# An antibody Fv against a SpoVT-AbrB domain-containing protein

The target is a SpoVT-AbrB domain-containing protein from Bacillaceae: MKKGPFFVKIWSNGQVMIPSYIRKKLNIQSGERVIVRTDGRTIQLMKNDSSTFENETIISSKGTVTIPSEIRNLCDIDVGEKLKIDWNEAMQKITFSLPDHMSTLSS

The starting Fv, numbered sequentially along each chain: VH: QVQLQESGPGLVKPSQTLSLTCSFSGFSLSTKGVGVGWIRQPSGKGLEWLAHIKWDDNKYYNPSLKSRLTISKDTSKNQVSLKITSVTAADTAVYFCAHSGPRQGGYAYWGQGTLVTVSS VL: DIQMTQSTSSLSASVGDRVTITCRASQSVISILNWYQQKPGKAVKLLIYYASELQSGVPSRFSGSGSGTDYTLTISSLQQEDFATYFCQQKGPSTQTFGQGTKLEIK

Structure prediction before any mutation:
Amino acid sequence: MKKGPFFVKIWSNGQVMIPSYIRKKLNIQSGERVIVRTDGRTIQLMKNDSSTFENETIISSKGTVTIPSEIRNLCDIDVGEKLKIDWNEAMQKITFSLPDHMSTLSS
Amino acid sequence: QVQLQESGPGLVKPSQTLSLTCSFSGFSLSTKGVGVGWIRQPSGKGLEWLAHIKWDDNKYYNPSLKSRLTISKDTSKNQVSLKITSVTAADTAVYFCAHSGPRQGGYAYWGQGTLVTVSS
Amino acid sequence: DIQMTQSTSSLSASVGDRVTITCRASQSVISILNWYQQKPGKAVKLLIYYASELQSGVPSRFSGSGSGTDYTLTISSLQQEDFATYFCQQKGPSTQTFGQGTKLEIK
Repeated sequence: MKKGPFFVKIWSNGQVMIPSYIRKKLNIQSGERVIVRTDGRTIQLMKNDSSTFENETIISSKGTVTIPSEIRNLCDIDVGEKLKIDWNEAMQKITFSLPDHMSTLSS
Repeated sequence: QVQLQESGPGLVKPSQTLSLTCSFSGFSLSTKGVGVGWIRQPSGKGLEWLAHIKWDDNKYYNPSLKSRLTISKDTSKNQVSLKITSVTAADTAVYFCAHSGPRQGGYAYWGQGTLVTVSS
Repeated sequence: DIQMTQSTSSLSASVGDRVTITCRASQSVISILNWYQQKPGKAVKLLIYYASELQSGVPSRFSGSGSGTDYTLTISSLQQEDFATYFCQQKGPSTQTFGQGTKLEIK
């Protein structure tokens, strides 16, 4: 479908869709395990490589991933917020960027 | 401009409850994403985080002290309170409150601190 | 629980020197990394948040870097007013931890 930039909505259960274009580019399958990391502004998904089990989650059959509640709380993420999604094919990494809270209110 | 000021008893006897109040201006604890934390510093030592309270009344405590700590807020008075039960000499410190804004990574504004001495 | 270690408790440098202060986390996970400056008789000052973001009003000679477990605060050209104690801090989803502090003494 559409070739970026992509924006994804976070649902009340913490789920976000990974667009099919990105899933194809990174060869992401349903049931695949990913590590969730954050610095408080961005949220990164990485395929589990050699890390001990940090905040790990599973790609659903629908291509969604759940952002853990502790990460949502740390980042002050609201239900229904739009996140910018980027990817790096070489690093096999997906990055969600958090919008400014004031920008969300003005839209 | 954001300002915070701590107030406390100055002197407390062992086994008593220490009560601290943070009075602030320039922000409201009803504002989404806002929080207030308590940090202490014994003389000549480092900073120790104690507790944090957010606008939505979620509360967080230092795990090693959690059984002795109670944090609360009064949004209409612009105040946050901290109680520490069963105090000992180890609780002698300067106590700070500090403000964290929406999507602020750290405590951007701090009070000047109030000294509390626990002595028999 | 995450321990924050500042391996150097005190260091001396001259005005104009480049100074690096280090901070190590006991594990790499979900956390925000901040740096603070404390001077006697003054309020504690936030210098760096999100590991590398400069707080408003902080001189550009201060910078932060690092990710995962290893973080640094750099003062590119030390000034006389930079005599202080510097603390790193991690902010996790539920708990926060300060490093022990590094006292910077100007020769």

Nothing here is measured: all structures and binding effects are computational predictions.

## CDR-L1 and CDR-H2

Changing V to L at position 29 of VL is predicted to be neutral. V29 only grazes target T38 and E54, and the longer leucine finds no lasting partner. Elsewhere, VL Y50 gains contact with target H101 while VL I30 loses target N55. The starting design remains the baseline.

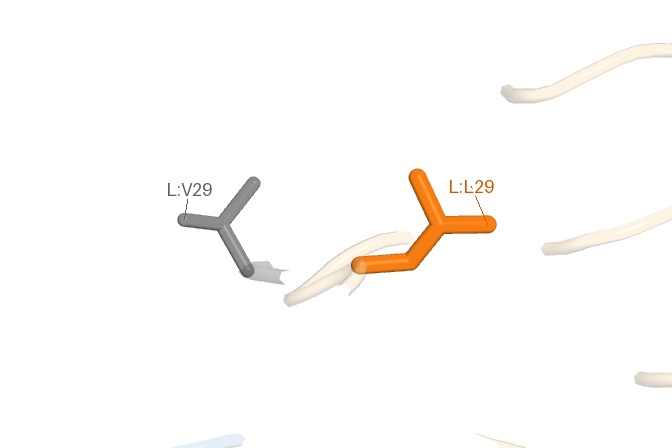
V to L at VL position 29, with the old binder overlaid on the new pose, the old side chain gray and the new orange; target residues, blue in other close-ups, are too distant to appear. Dashes in these pictures mark polar contacts in a single prediction; the text follows the consensus of the predictions, so the two can differ.

W to Y at position 55 of VH also computes as neutral and is not kept. The tryptophan brushes target D76, whereas tyrosine hydrogen bonds to target D78. That bond may only repay the cost of displacing water from both groups.

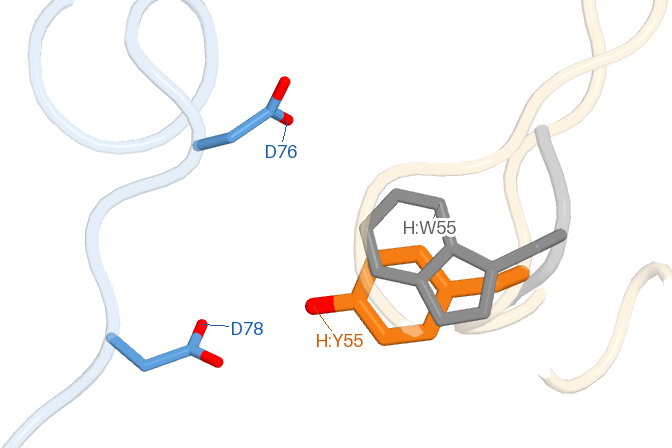
W to Y at VH position 55, with target D76 and D78.

The calculation is indifferent to S to D at position 28 of VL. A marginal contact with target E54 gives way to a salt bridge with target R37, perhaps offset by having an acid near E54. Serine stays.

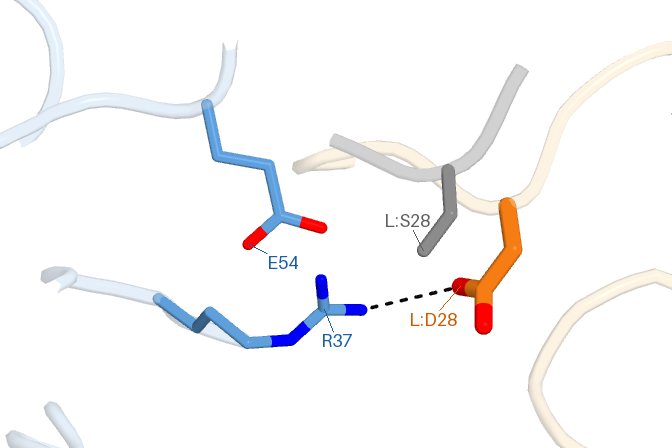
S to D at VL position 28, with target R37 and E54.

## The CDR3 loops and their neighbors

R to S at position 103 of VH is predicted to destabilize the complex. The arginine forms a salt bridge with target E81, lies against target D76 and H101, and shares backbone-mediated hydrogen bonds with D76. With serine, the binder cannot be placed reliably. Both reach and positive charge probably matter on this acidic patch, and R103 is retained.

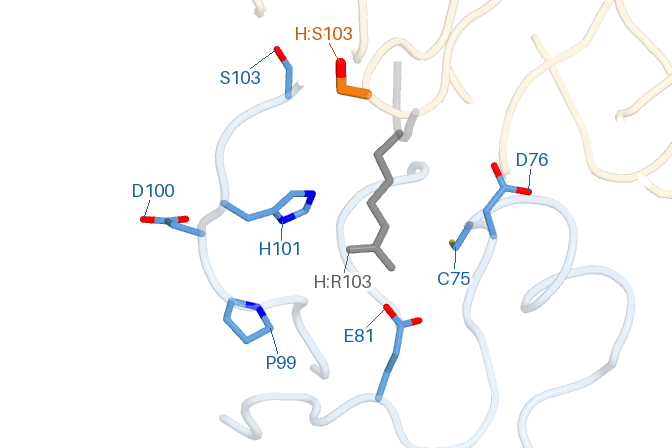
R to S at VH position 103, with target residues including D76, E81 and H101.

Two VL substitutions, S to L at position 31 and P to F at position 93, are together predicted to be neutral. L31 rests on target L74, which serine only skimmed, and F93 extends the proline's contact with target E70 to T38, I71 and L74. However, VL I30 loses its packing on target T38, N55 and I71. The larger side chains seem to redistribute packing without adding to it, and neither is kept.

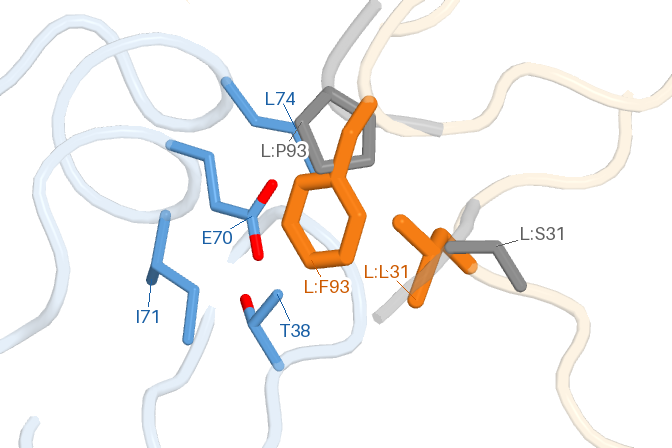
S to L at VL position 31 and P to F at VL position 93, with target T38, E70, I71 and L74.

P to E at position 93 of VL is disfavored by the calculation. Glutamate still touches target E70 and adds packing and a hydrogen bond with target N73, but the pose shifts: VL I30 meets E70, and VH R103 loses the hydrogen bond from its backbone to target D76. Repulsion from E70 may contribute. The baseline keeps proline.

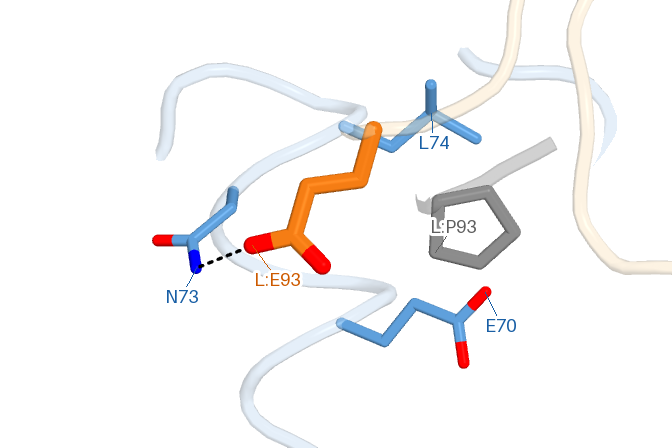
P to E at VL position 93, with target E70, N73 and L74.

## Around the target's R37 to R41 segment and L74

Combining G to K at position 33 of VH with Y to L at position 50 of VL is predicted to be deleterious. In the baseline, VH G33 barely reaches target D76, while VL Y50 covers target G40 and R41. The variant has no dependable pose and is dropped. Loss of the flat ring is a plausible cause, but the lysine could equally be responsible.

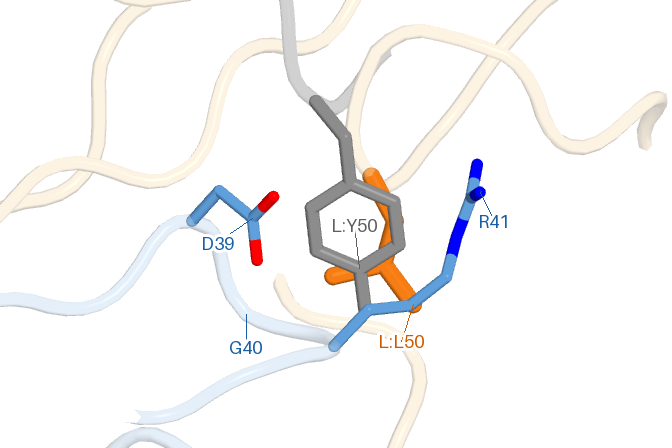
Y to L at VL position 50, with target D39, G40 and R41.

L to F at position 33 of VL is predicted to stabilize the complex, and it enters the baseline. Neither residue holds a steady contact with the target, so direct contacts do not explain the gain. The larger ring might support CDR-L1 from within the antibody.

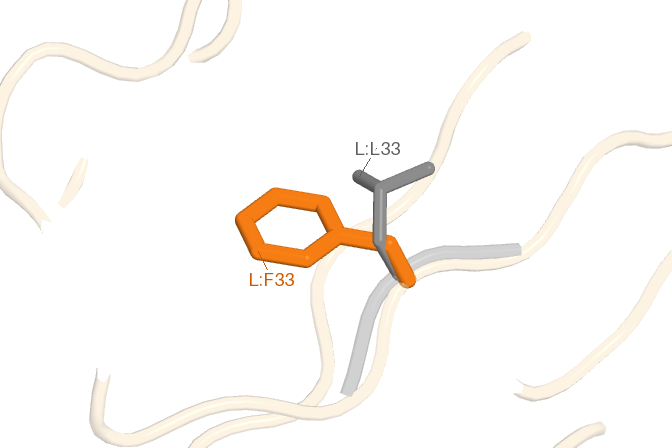
L to F at VL position 33, with no target residue near enough to draw.

I to R at position 32 of VL is computed to be strongly unfavorable. Isoleucine sits against target G40 and L74, whereas the arginine variant yields no trustworthy binding mode. This largely nonpolar spot probably cannot accommodate a long, charged side chain. I32 stays.

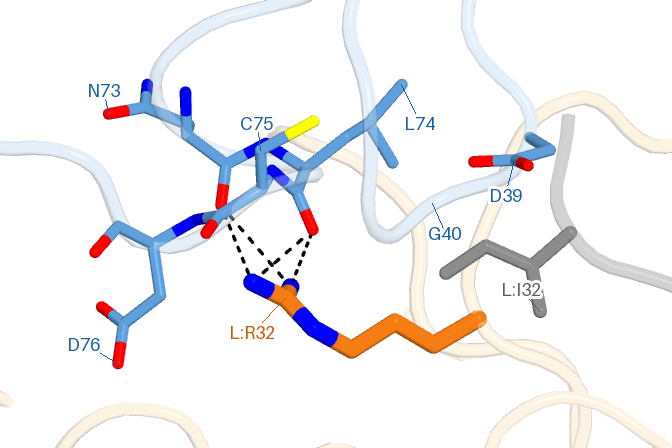
I to R at VL position 32, with target residues including G40, L74 and D76.

In VL, V to L at position 29 together with G to L at position 92 is favored by the calculation, and both are carried forward. In the baseline containing VL F33, V29 already packs against target R37 and makes a backbone-to-backbone hydrogen bond with target T38. L29 preserves both and reaches target N55. Position 92 only grazes target L74, before and after. Nearby, VL S31 gains its own backbone bond to T38, and VL P93 settles onto L74. The loops appear better seated, though this variant alone cannot assign the credit.

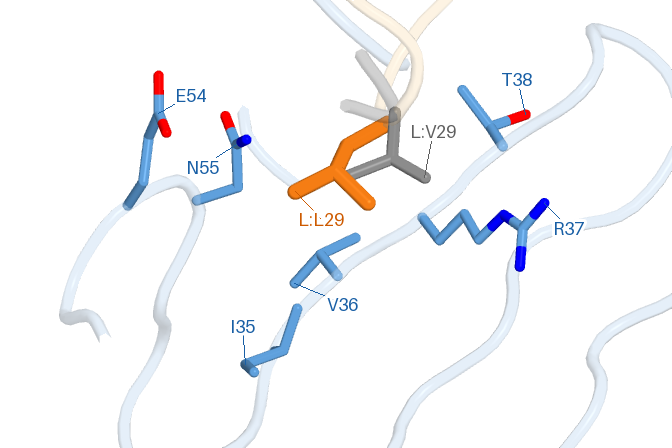
V to L at VL position 29, with target residues including R37, T38 and N55.

Y to D at position 50 of VL is predicted to destabilize the complex severely and is discarded. The tyrosine now lies against target G40, R41 and H101; with aspartate, the pose becomes uncertain. Although an acid could in principle pair with R41, the broad aromatic surface seems to matter more, consistent with the earlier variant containing leucine here.

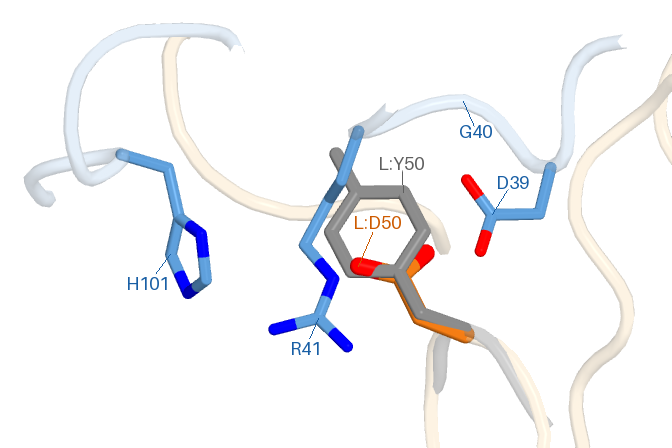
Y to D at VL position 50, overlaid on the earlier design's pose, with target D39, G40, R41 and H101.

## CDR-H1 and CDR-L1

For T to K at position 31 of VH, the prediction is strongly deleterious. Threonine has no persistent target contact, and the lysine variant cannot be positioned with confidence, so the contacts leave the loss unexplained. The baseline is unchanged.

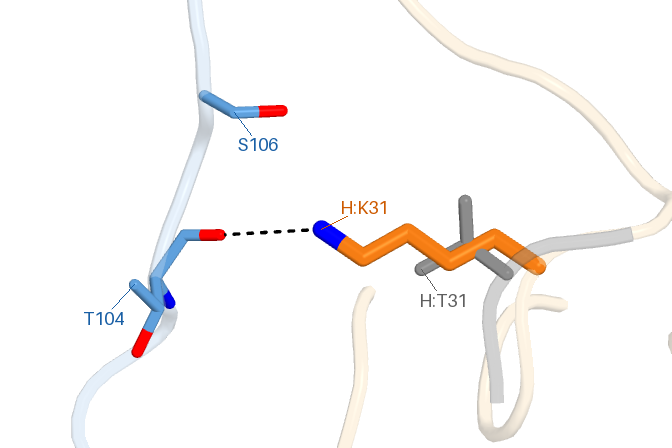
T to K at VH position 31, with target T104 and S106.

Reverting L to V at position 29 of VL is predicted to be neutral. Valine gives up target N55 but keeps the packing on target R37 and the backbone bond to target T38, while VH R103 gains a hydrogen bond to the backbone of target C75. This suggests that VL L92 supplies most of the earlier pair's benefit, perhaps by shaping CDR-L3. The baseline retains both leucines.

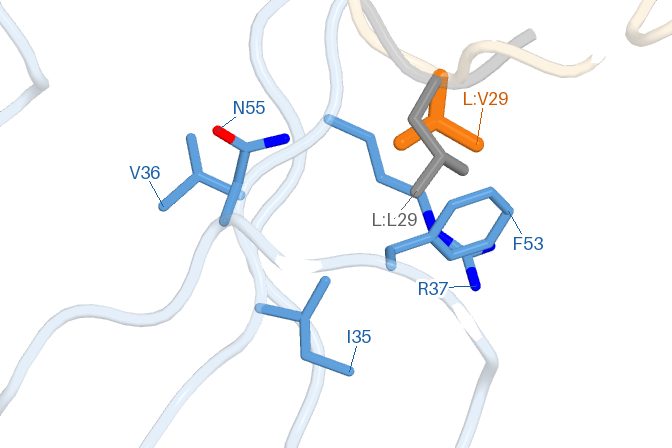
L to V at VL position 29, with target residues including R37 and N55.

A variant with Y to F at position 107 of VH and L to I at position 29 of VL is computed to be unfavorable. Neither aromatic residue at VH 107 steadily touches the target. VL I29 only skims target R37, T38 and N55, losing the leucine's packing and backbone bond. That loss may explain the result, although an indirect effect of VH F107 is possible. Branching near the backbone cannot be the whole reason, since valine is tolerated. Neither substitution is kept.

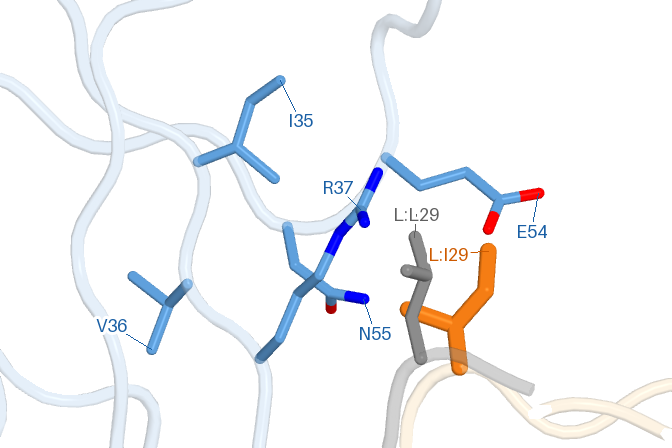
L to I at VL position 29, with target residues including V36, R37 and N55.

G to F at position 33 of VH is predicted to be beneficial and joins the baseline. Where glycine hardly met target D76, the ring spreads across D76, I77 and D78. VH R103 also gains a hydrogen bond to the backbone of target C75. Even an acidic loop offers carbon atoms and flat peptide groups, and the phenylalanine probably fills vacant space against them.

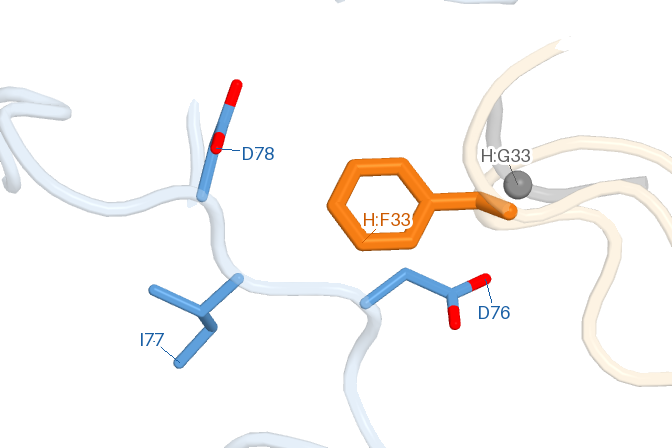
G to F at VH position 33, with target D76, I77 and D78.

F to R at position 33 of VH, paired with I to M at position 30 of VL, is strongly disfavored by the calculation. Arginine touches target D76 and forms a salt bridge with D78, but the ring's packing on I77 and D78 disappears, as does that of VH K32 on D78. Methionine keeps target T38 while trading N55 and I71 for R37, D39 and Q44. Lost packing at either site could outweigh the new charge pair, and both substitutions are rejected.

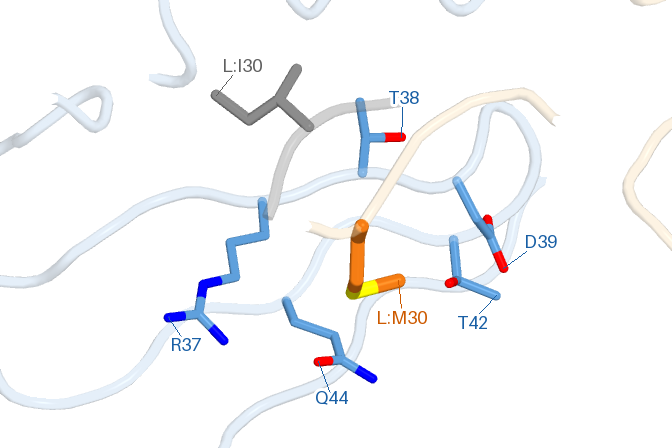
I to M at VL position 30, with the old binder overlaid on the new pose, near target R37, T38, D39, T42 and Q44.

## The whole interface

The best design overall: VH: QVQLQESGPGLVKPSQTLSLTCSFSGFSLSTKFVGVGWIRQPSGKGLEWLAHIKWDDNKYYNPSLKSRLTISKDTSKNQVSLKITSVTAADTAVYFCAHSGPRQGGYAYWGQGTLVTVSS VL: DIQMTQSTSSLSASVGDRVTITCRASQSLISIFNWYQQKPGKAVKLLIYYASELQSGVPSRFSGSGSGTDYTLTISSLQQEDFATYFCQQKLPSTQTFGQGTKLEIK

It carries G to F at position 33 of VH and, in VL, V to L at position 29, L to F at position 33 and G to L at position 92. It is computed to be far more favorable than the start, and its interface is modelled with confidence.

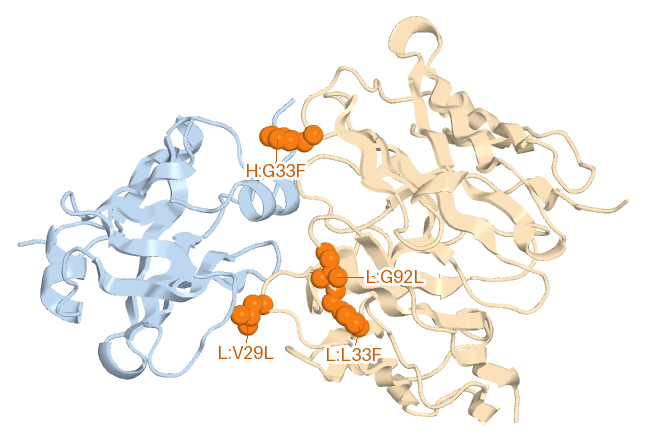
The final complex, with the target pale blue, the binder pale orange and the side chains that differ from the start as orange spheres.

Along the target's acidic stretch from D76 to E81, the predictions favor positive charge combined with packing. VH R103 pairs with target E81, hydrogen bonds to the backbone of C75, D76 and P99, and lies against L98, H101 and M102. VH K32 and K54, neither of which is varied, pair with target D78 and D76 respectively. At VH 33, the preferred side chain is an aromatic ring covering the loop.

On the VL side, the predictions favor nonpolar contact and backbone pairing. VL I32 and Y50 cover target G40, with I32 reaching L74 and Y50 reaching R41, which also pairs with VL E53. VL I30 rests on target T38, N55 and I71, and VL K91 and P93 on L74. Leucine or valine at VL 29 preserves the backbone bond to target T38. VL F33 and probably L92 appear to help indirectly.

The calculations argue against serine at VH 103, and against arginine at VL 32, aspartate at VL 50, glutamate at VL 93 and lysine at VH 31. An added salt bridge or hydrogen bond does not by itself improve predicted binding, particularly when existing packing or backbone bonds are lost in exchange.